Reshaping a nanobody against a PIN domain protein

An arginine projects from a helix at this site, offering a binder both a long stem to lean on and a charged tip for hydrogen bonds. It belongs to our target, a PIN domain-containing protein from Chloroflexota.

Target sequence: MLRAFFDSSVLFSAAYSKTGHAHDLVRISAQGDLIIVVSNFVVGEARHNLSDLKVQKLTDLDQILSKASIEIVHVAKEEIIDAAHLIVLKDAPILAAAKAAKVDMLVSLDKKHILGRPELADYIGAAILSPKEAIEHIRGYDKL

Starting nanobody: EVQLVESGGGLVQAGGSLRLSCVASGIKLNSFANAWYRQPPGNERDWVATILGSLKWYADSVKGRFTVSRDNAKNTLYLQMNSLEPEDTATYYCWDGKNDIWGQGTLVTVSS

Here is the predicted structure of the unmutated complex.
């Protein structure tokens, strides 16, 4: 079964809207076809951003975390410091977590710092994909 | 019947402490998300705290004062509330994320 690390932007998007590719990945995971890997950092960041909205959006995030196939990864400070050599410090915990979890993909909506940087994919040893690309990758994997 | 029942609310002076309990029946609390919410008089329901496995998150207004915990053997969710302030006055609800079930609520009143 494929394992995908979700950054905070993808968790936020999945909770914010039920009509999008990020939420579609949650549905795939709830069916048992994808393991969503998260860390305390990405969940905490998504909660912080959702807390500026309506309380129902935080409830929606917690439902996602209860219904999907979730794995929690823990990251040491040393791993975060190592990742900070490649990316801005605020995003280093994301790379460190994806690498430590040995996921098949890192899923992100961050076009500025994460998407489109092949050196980051090399570093974590996994594909870095948008939610749409992740769905396409999962569908292509099943066809093989 | 599936239900969540909160208890431990009451009247307390500012600076005091209360421990809320939420006992589940008909379902098992486990490593899925469980949470506490509160509804102050005349206001909308606010998020207070969430527990998922060993991970815990708190609203900024309660961080450092409140602690969420869960005892799976007793099928009970807890909220320890310390250093209570009048702004903490609310009906407190527990919530189970897997089944999307709410308790009936327990009233906490903090007097100055």
């Amino acid at each position: 079964m494929l394992r995908a690390f979700f950054d905070s932007s993808v968790l936020f998007s999945a909770a914010y809207s039920k009509t999008g590719h990020a939420h579609d990945l949650v549905r795939i995971s709830a069916q048992g076809d994808l393991i969503i890997v998260v860390s305390n950092f990405v969940v905490g960041e998504a909660r912080h951003n959702l807390s500026d909205l309506k309380v129902q959006k935080l409830t929606d995030l917690d439902q996602i975390l209860s219904k999907a196939s979730i794995e929690i990864v823990h990251v040491a400070k040393e791993e975060i410091i190592d990742a900070a050599h490649l990316i801005v410090l605020k995003d280093a915990p994301i790379l460190a977590a994806a690498k430590a979890a040995k996921v098949d993909m890192l899923v992100s909506l961050d076009k500025k710092h994460i998407l489109g940087r092949p050196e980051l994919a090399d570093y974590i040893g996994a594909a870095i994909l948008s939610p749409k690309e992740a769905i396409e990758h999962i569908r292509g994997y099943d066809k093989l | 019947e599936v239900q969540l029942v909160e208890s431990g609310g009451g009247l307390v002076q500012a600076g005091g402490s209360l421990r809320l309990s939420c006992v589940a029946s008909g379902i098992k609390l486990n490593s899925f998300a469980n949470a506490w919410y509160r509804q102050p008089p005349g206001n909308e329901r606010d998020w207070v705290a969430t527990i998922l496995g060993s991970l815990k998150w708190y609203a900024d207004s309660v961080k450092g004062r409140f602690t969420v915990s869960r005892d799976n053997a007793k099928n009970t969710l807890y909220l320890q509330m310390n250093s209570l302030e009048p702004e903490d006055t609310a009906t407190y609800y527990c919530w189970d994320g897997k089944n999307d079930i709410w308790g009936q609520g327990t009233l906490v009143t903090v007097s100055s």

All structures and binding outcomes here are computed predictions, with nothing measured in an experiment. Residues are numbered sequentially along each chain, not by an antibody scheme.

The arginine is R47, and the binder starts with W47, T50 and W57 against it. The binder's CDR2 loop also reaches target N40 and I72, while CDR1 and CDR3 meet the target helix carrying T59, D62, Q63 and S66. Each trial makes substitutions in the parent, the best binder so far, and is compared with it.

Trial 1. Q: Should I expect G97F to boost binding? A: No, expect a steep decline. G97, in CDR3, only grazes target Q63, S66 and K67, and with phenylalanine there the binder has no reliable placement. Glycine has no side chain, so its light contact may conceal a space too tight for an aromatic ring.

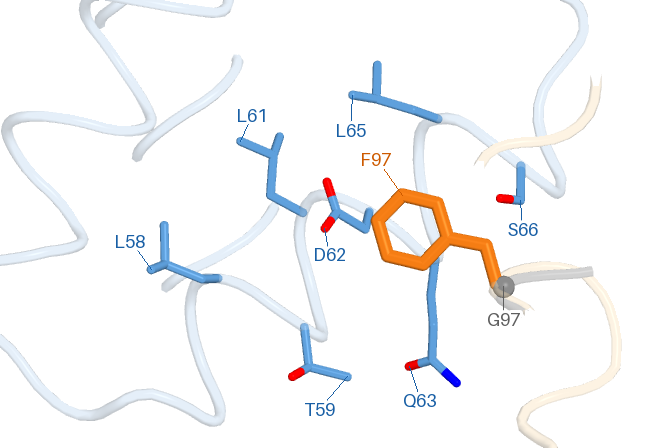
G97F laid onto the parent's pose, with the old residue gray, the new side chain orange and target residues, including D62, Q63 and S66, blue. These views use one predicted model apiece and draw its polar contacts as dashes; the text goes by what most predictions agree on, which may be fewer bonds.

Trial 2. Q: Assume F32T+L55S+W57I+W95N were introduced. Is binding predicted to drop? A: Yes, it is predicted to drop sharply. In the parent, F32 rests on target S66, L55 on N40 and I72, and W95 on T59, D62 and Q63. Binder W57 covers target V43 and R47 and hydrogen-bonds to N40. The variant cannot be docked with confidence. Shrinking four side chains across all three loops probably removes too much packing surface, though no single substitution can be blamed.

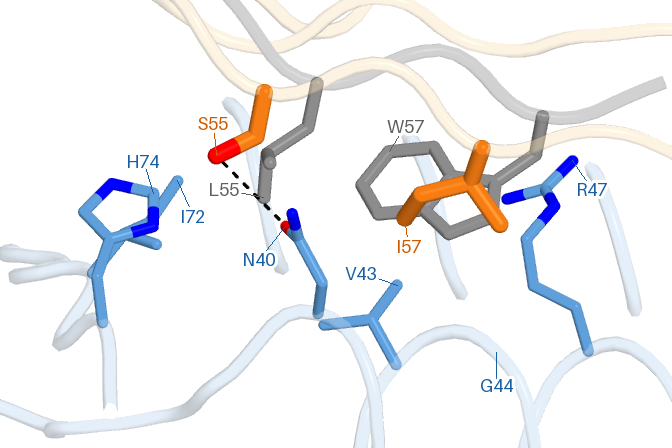
W57I and L55S beside target N40, V43, R47 and I72.

Trial 3. Q: Does G97T strengthen predicted binding? A: No, predicted binding gets much weaker. Glycine's faint contacts with target Q63, S66 and K67 give way to an uncertain pose. Threonine is far smaller than phenylalanine, but it branches right beside the backbone, which may be enough to crowd CDR3 against the helix.

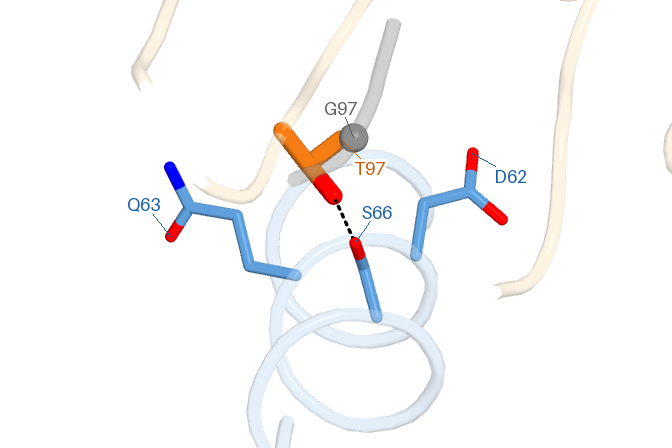
G97T with target D62, Q63 and S66.

Trial 4. Q: What is your best estimate: does T50P strengthen, weaken or preserve binding? A: It weakens it greatly, by this estimate. T50, in CDR2, lies against target R47 and D62 and hydrogen-bonds to the aspartate. The proline variant yields no trustworthy complex. Proline lacks both the hydroxyl and a backbone NH, so it may cost that bond and distort the binder's own backbone.

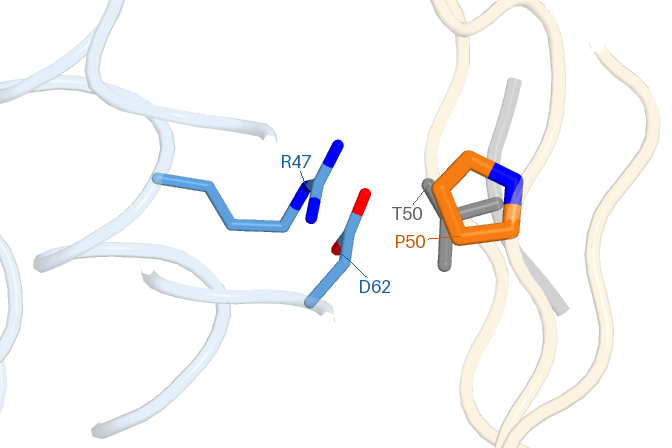
T50P with target R47 and D62.

Trial 5. Q: Does S54D make this a better binder in the prediction? A: Yes, it is predicted to. S54, in CDR2, hardly reaches H74 on a target loop, whereas aspartate forms a hydrogen bond with it. The carboxylate extends farther than serine's hydroxyl and is a good acceptor for a histidine NH, which plausibly explains the gain. S54D is carried forward.

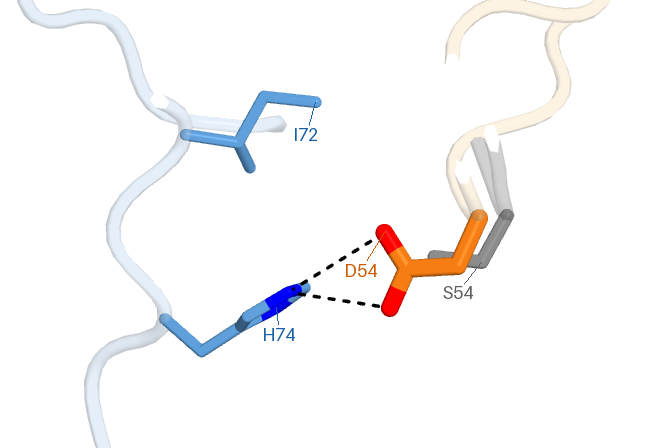
S54D near target I72 and H74.

Trial 6. Q: Should I expect a boost in binding from L55I? A: No, expect a decline. Isoleucine keeps this CDR2 position against target N40 and I72 and adds H74, but the binder's D54 loses its hydrogen bond to that histidine. Farther away, binder Y37 trades its hydrogen bond to target T59 for packing, joined there by binder W102. The altered branching may disturb the neighboring aspartate, costing more than the added contacts return.

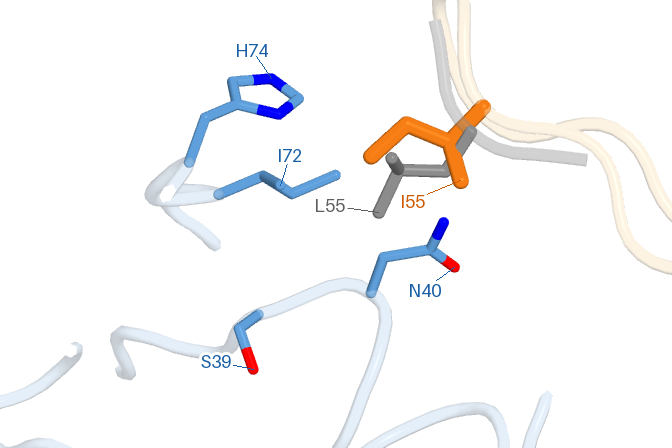
L55I among target S39, N40, I72 and H74.

Trial 7. Q: Suppose L52V were introduced. Is binding predicted to drop? A: Yes, it is predicted to drop. L52, in CDR2, bridges target L65 on the helix and I72 on a strand, while valine reaches only L65. Binder Y37 again swaps its hydrogen bond to target T59 for packing, and the backbone of binder G97 gains one to target Q63. Valine is probably too short to cover this hydrophobic patch.

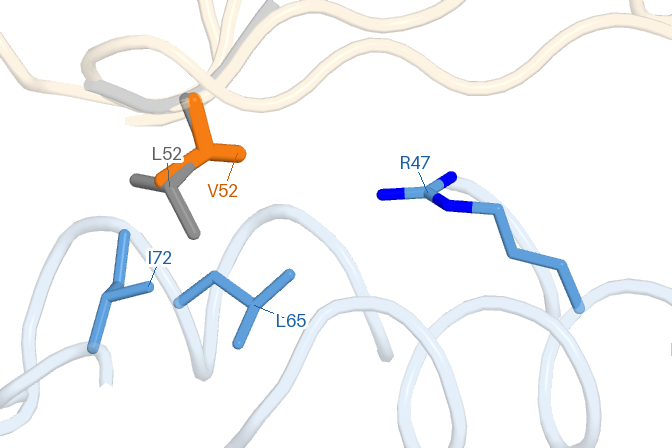
L52V with target R47, L65 and I72.

Trial 8. Q: Does L52D strengthen the modelled binding? A: No, modelled binding gets far weaker. Where leucine sits against target L65 and I72, aspartate leaves the binder without a convincing pose. Burying a charge between hydrophobic side chains means stripping away its water with little in return, a likely cause here.

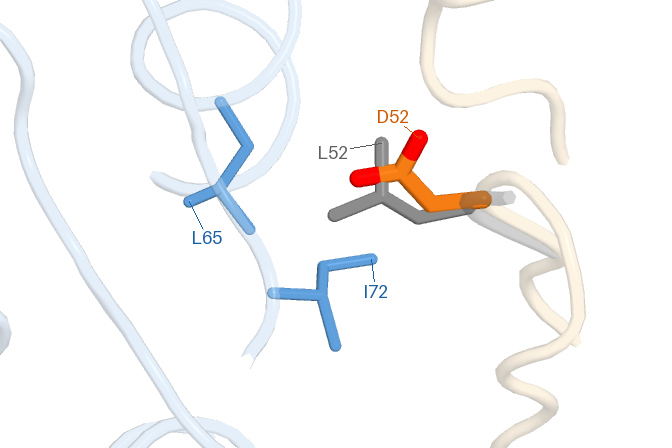
L52D laid onto the parent's pose, beside target L65 and I72.

Trial 9. Q: Could you estimate whether T50I+L52E+L55V+G97W strengthens, weakens or preserves binding? A: It weakens it severely, by this estimate. The parent's T50 hydrogen-bonds to target R47 and D62, its two leucines cover target N40, L65 and I72, and its G97 skims the helix. No dependable arrangement emerges for the variant. A lost hydroxyl, a charge on the hydrophobic patch, a shorter side chain at 55 and a bulky ring at 97 could each contribute.

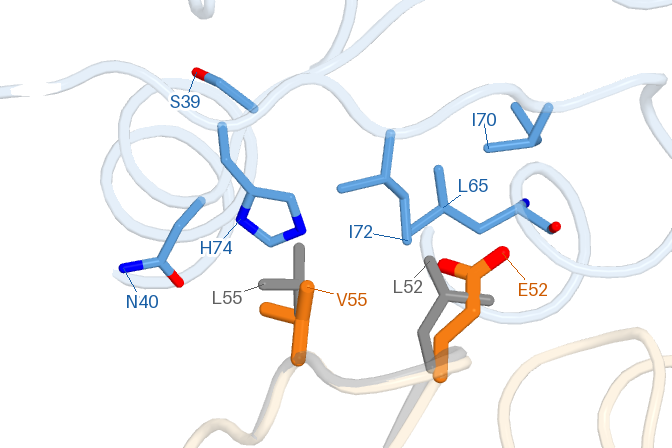
L52E and L55V laid onto the parent's pose, near target N40, L65, I70 and I72.

Trial 10. Q: Is T50I+D54E+W95L+G97A predicted to make a better binder? A: No, the prediction is a much worse one. These positions supply the parent's hydrogen bonds to target R47, D62 and H74, plus the tryptophan's broad contact with target T59, D62 and Q63. The variant's placement is too uncertain to show what survives. Losing the hydroxyl at 50 or the ring at 95 could matter, but the four effects cannot be separated.

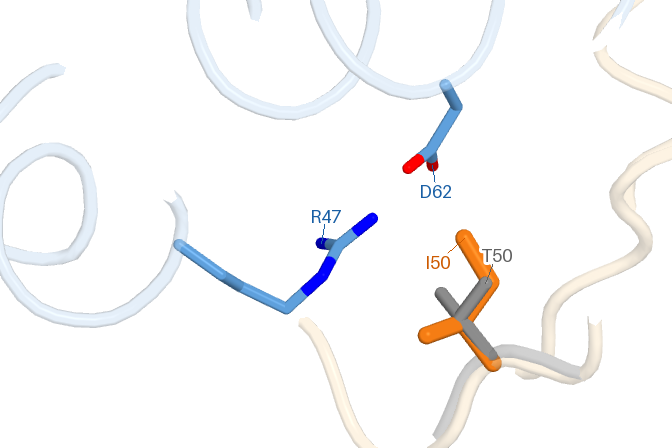
T50I next to target R47 and D62.

Trial 11. Q: Should I expect D54L+L55F+G97S+D100N to boost binding? A: No, expect a large decline. The nanobody adopts a different pose. Its residue 54 gives up the hydrogen bond to target H74 and leans on N40, while its residue 55 leaves target I72 to lie along N40, V43, G44 and R47. In CDR3, S97 hydrogen-bonds to target S69 and the I70 backbone, and residue 100 leaves target Q63, just brushing target A30. The new contacts apparently do not compensate for the old arrangement.

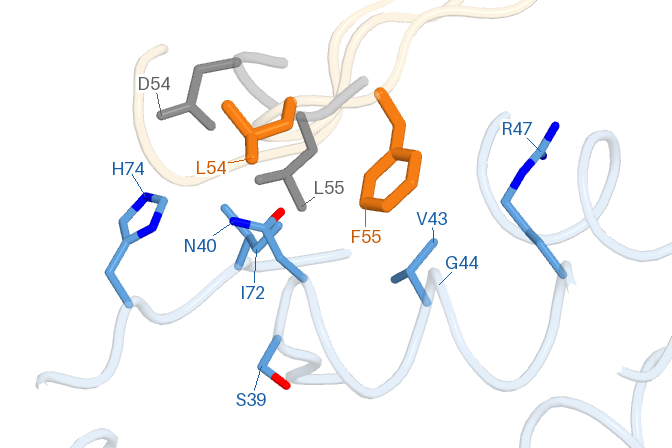
L55F and D54L with target residues including N40, R47, I72 and H74.

Trial 12. Q: Assume T50S were introduced. Is binding predicted to fall? A: Yes, it is predicted to fall. Serine keeps the hydrogen bonds to target R47 and D62 but loses threonine's packing against both, and binder F32 slips off target S66. The two residues differ by just a methyl group, suggesting that position 50 needs to fill space as well as supply a hydroxyl.

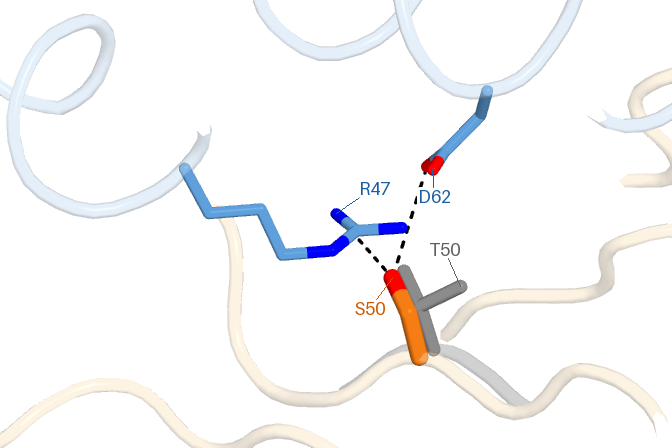
T50S alongside target R47 and D62.

Trial 13. Q: Does G53R strengthen predicted binding to the target? A: Yes, it strengthens predicted binding greatly. G53, in CDR2, scarcely meets target I72. Arginine lies against that residue and hydrogen-bonds to the target backbone at I70. Elsewhere, binder Y37 and W102 settle against target T59, Y37 loses its hydrogen bond there, and binder T50 stops packing against target D62. Arginine's long stem and hydrogen-bond donors seem well matched to a strand offering a hydrophobic side chain and accessible backbone. G53R joins S54D in the parent.

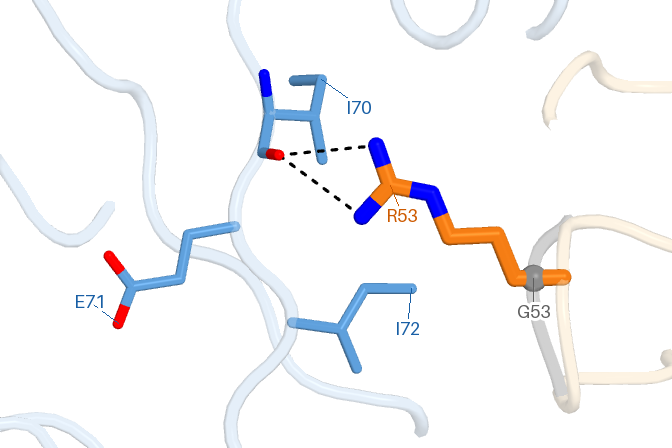
G53R with target I70, E71 and I72.

Trial 14. Q: By your best estimate, does F32S+K56T+W57F+G97A strengthen, weaken or preserve binding? A: It strengthens it, by this estimate. In CDR1, S32 replaces packing against target S66 with a hydrogen bond. Binder residue 56 still only grazes target N40. Binder F57 gives up tryptophan's hydrogen bonds to target N40, keeps V43 and R47, and adds G44. Binder A97 nestles against target D62 and Q63, with a backbone hydrogen bond to Q63. The binder's L52 and R53 also gain packing against target I70, as L52 leaves I72. A closer fit along the helices may explain the gain, but no substitution earns the credit alone. All four are carried forward.

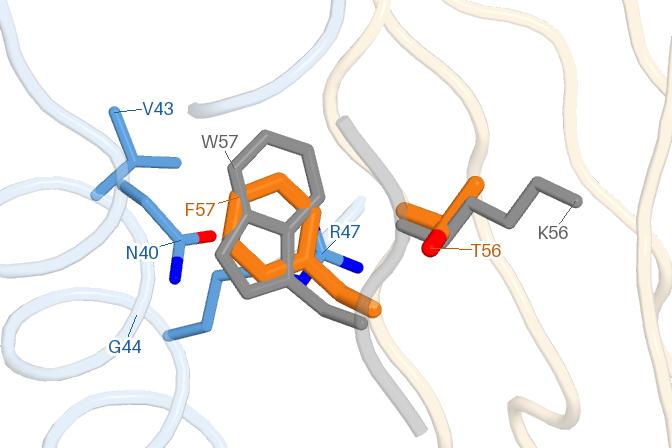
W57F and K56T near target N40, V43, G44 and R47.

Trial 15. Q: Does A97T make a better binder, as modelled? A: No, it is modelled as a far worse one. Threonine still touches target D62 and gains a hydrogen bond to S66, but loses alanine's packing and backbone bond to Q63. Binder A33 also loses its packing against target D62, and binder D100 against target Q63. As in trial 3, a branched side chain seems too much for this space.

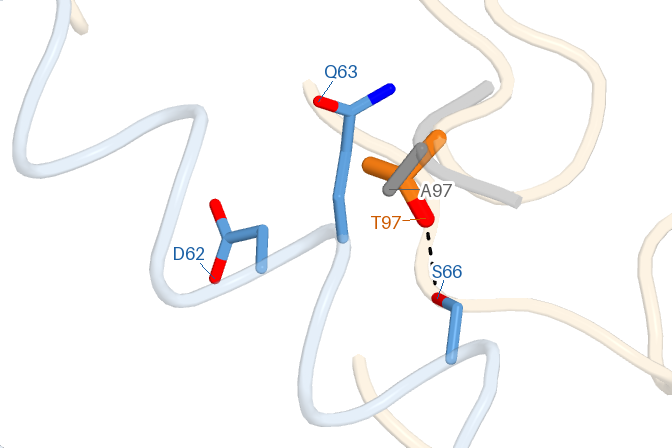
A97T beside target D62, Q63 and S66.

Trial 16. Q: Should I expect A33H to boost binding? A: No, expect a decline. A33, in CDR1, sits against target D62 and hydrogen-bonds through its backbone to target S66. Histidine instead packs against target L65 and S66. Binder L52 loses target L65 and I70, and binder R53 loses its packing against I70, although binder F57 picks up target N40. The larger ring appears to intrude on the patch that CDR2 occupies.

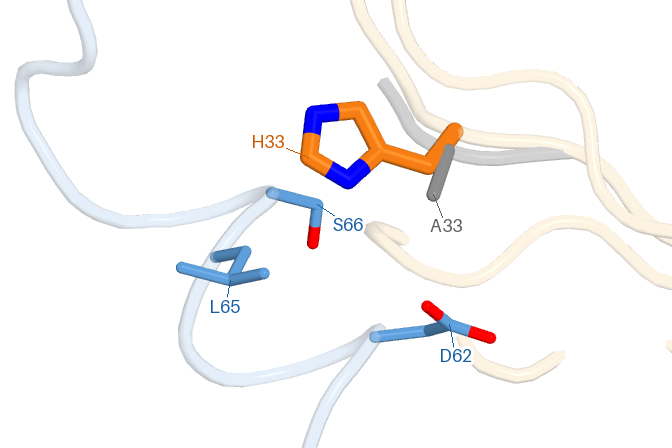
A33H with target D62, L65 and S66.

Trial 17. Q: If S31N were introduced, is binding predicted to drop? A: No, it is predicted to stay about level. Serine and asparagine at this CDR1 position both make only glancing contact with target S66. Exchanging small polar residues at the rim probably changes little that the target can feel, and the parent is kept.

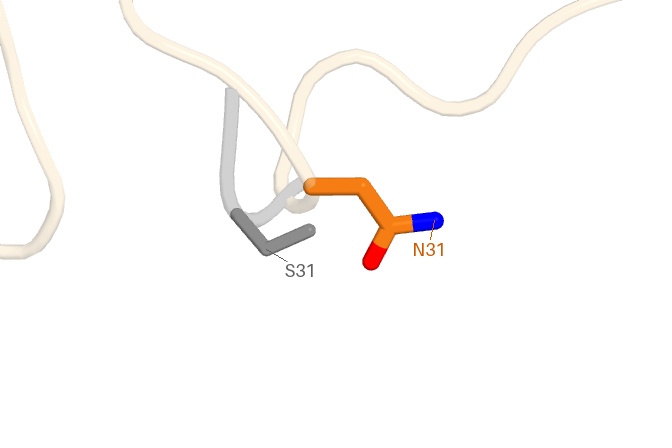
S31N, with no target residue close enough to be drawn.

The best design overall comes from trial 14. It carries F32S+G53R+S54D+K56T+W57F+G97A, has a confidently modelled interface and is predicted to bind far better than the starting nanobody.

Final sequence: EVQLVESGGGLVQAGGSLRLSCVASGIKLNSSANAWYRQPPGNERDWVATILRDLTFYADSVKGRFTVSRDNAKNTLYLQMNSLEPEDTATYYCWDAKNDIWGQGTLVTVSS

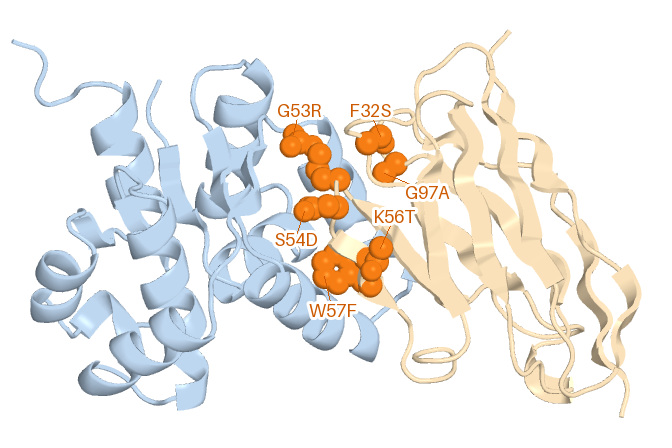
The whole final complex, with the target pale blue, the binder pale orange and side chains that differ from the start as orange spheres.

So what does this target want? The predictions favor a CDR2 that engages the target's strand and adjoining loop. Arginine at binder position 53, meeting target I70 and I72, gives the largest gain, and aspartate at 54, paired with target H74, also helps on its own. Leucine is the preferred residue among those tried at 52, over target L65 and I70, and at 55, over target N40 and I72. At 50, threonine offers target R47 and D62 a hydroxyl with a little useful bulk.

Along the target helix, the predictions favor small residues: alanine at binder position 33, and alanine or glycine at 97. Aromatic side chains complete the modelled interface, with binder Y37 on target V55 and T59, W47 on R47 and L58, F57 on V43, G44 and R47, and W95 on T59, D62 and Q63. None of these aromatics is tested alone, and binder S32, T56, F57 and A97 are supported only as a group.

The predictions argue against a negative charge or a shorter side chain at 52, isoleucine at 55, proline or serine at 50, histidine at 33, and branched or bulky residues at 97. They also favor checking the neighbors of every substitution, because a new contact on this surface can come at the expense of those already in place.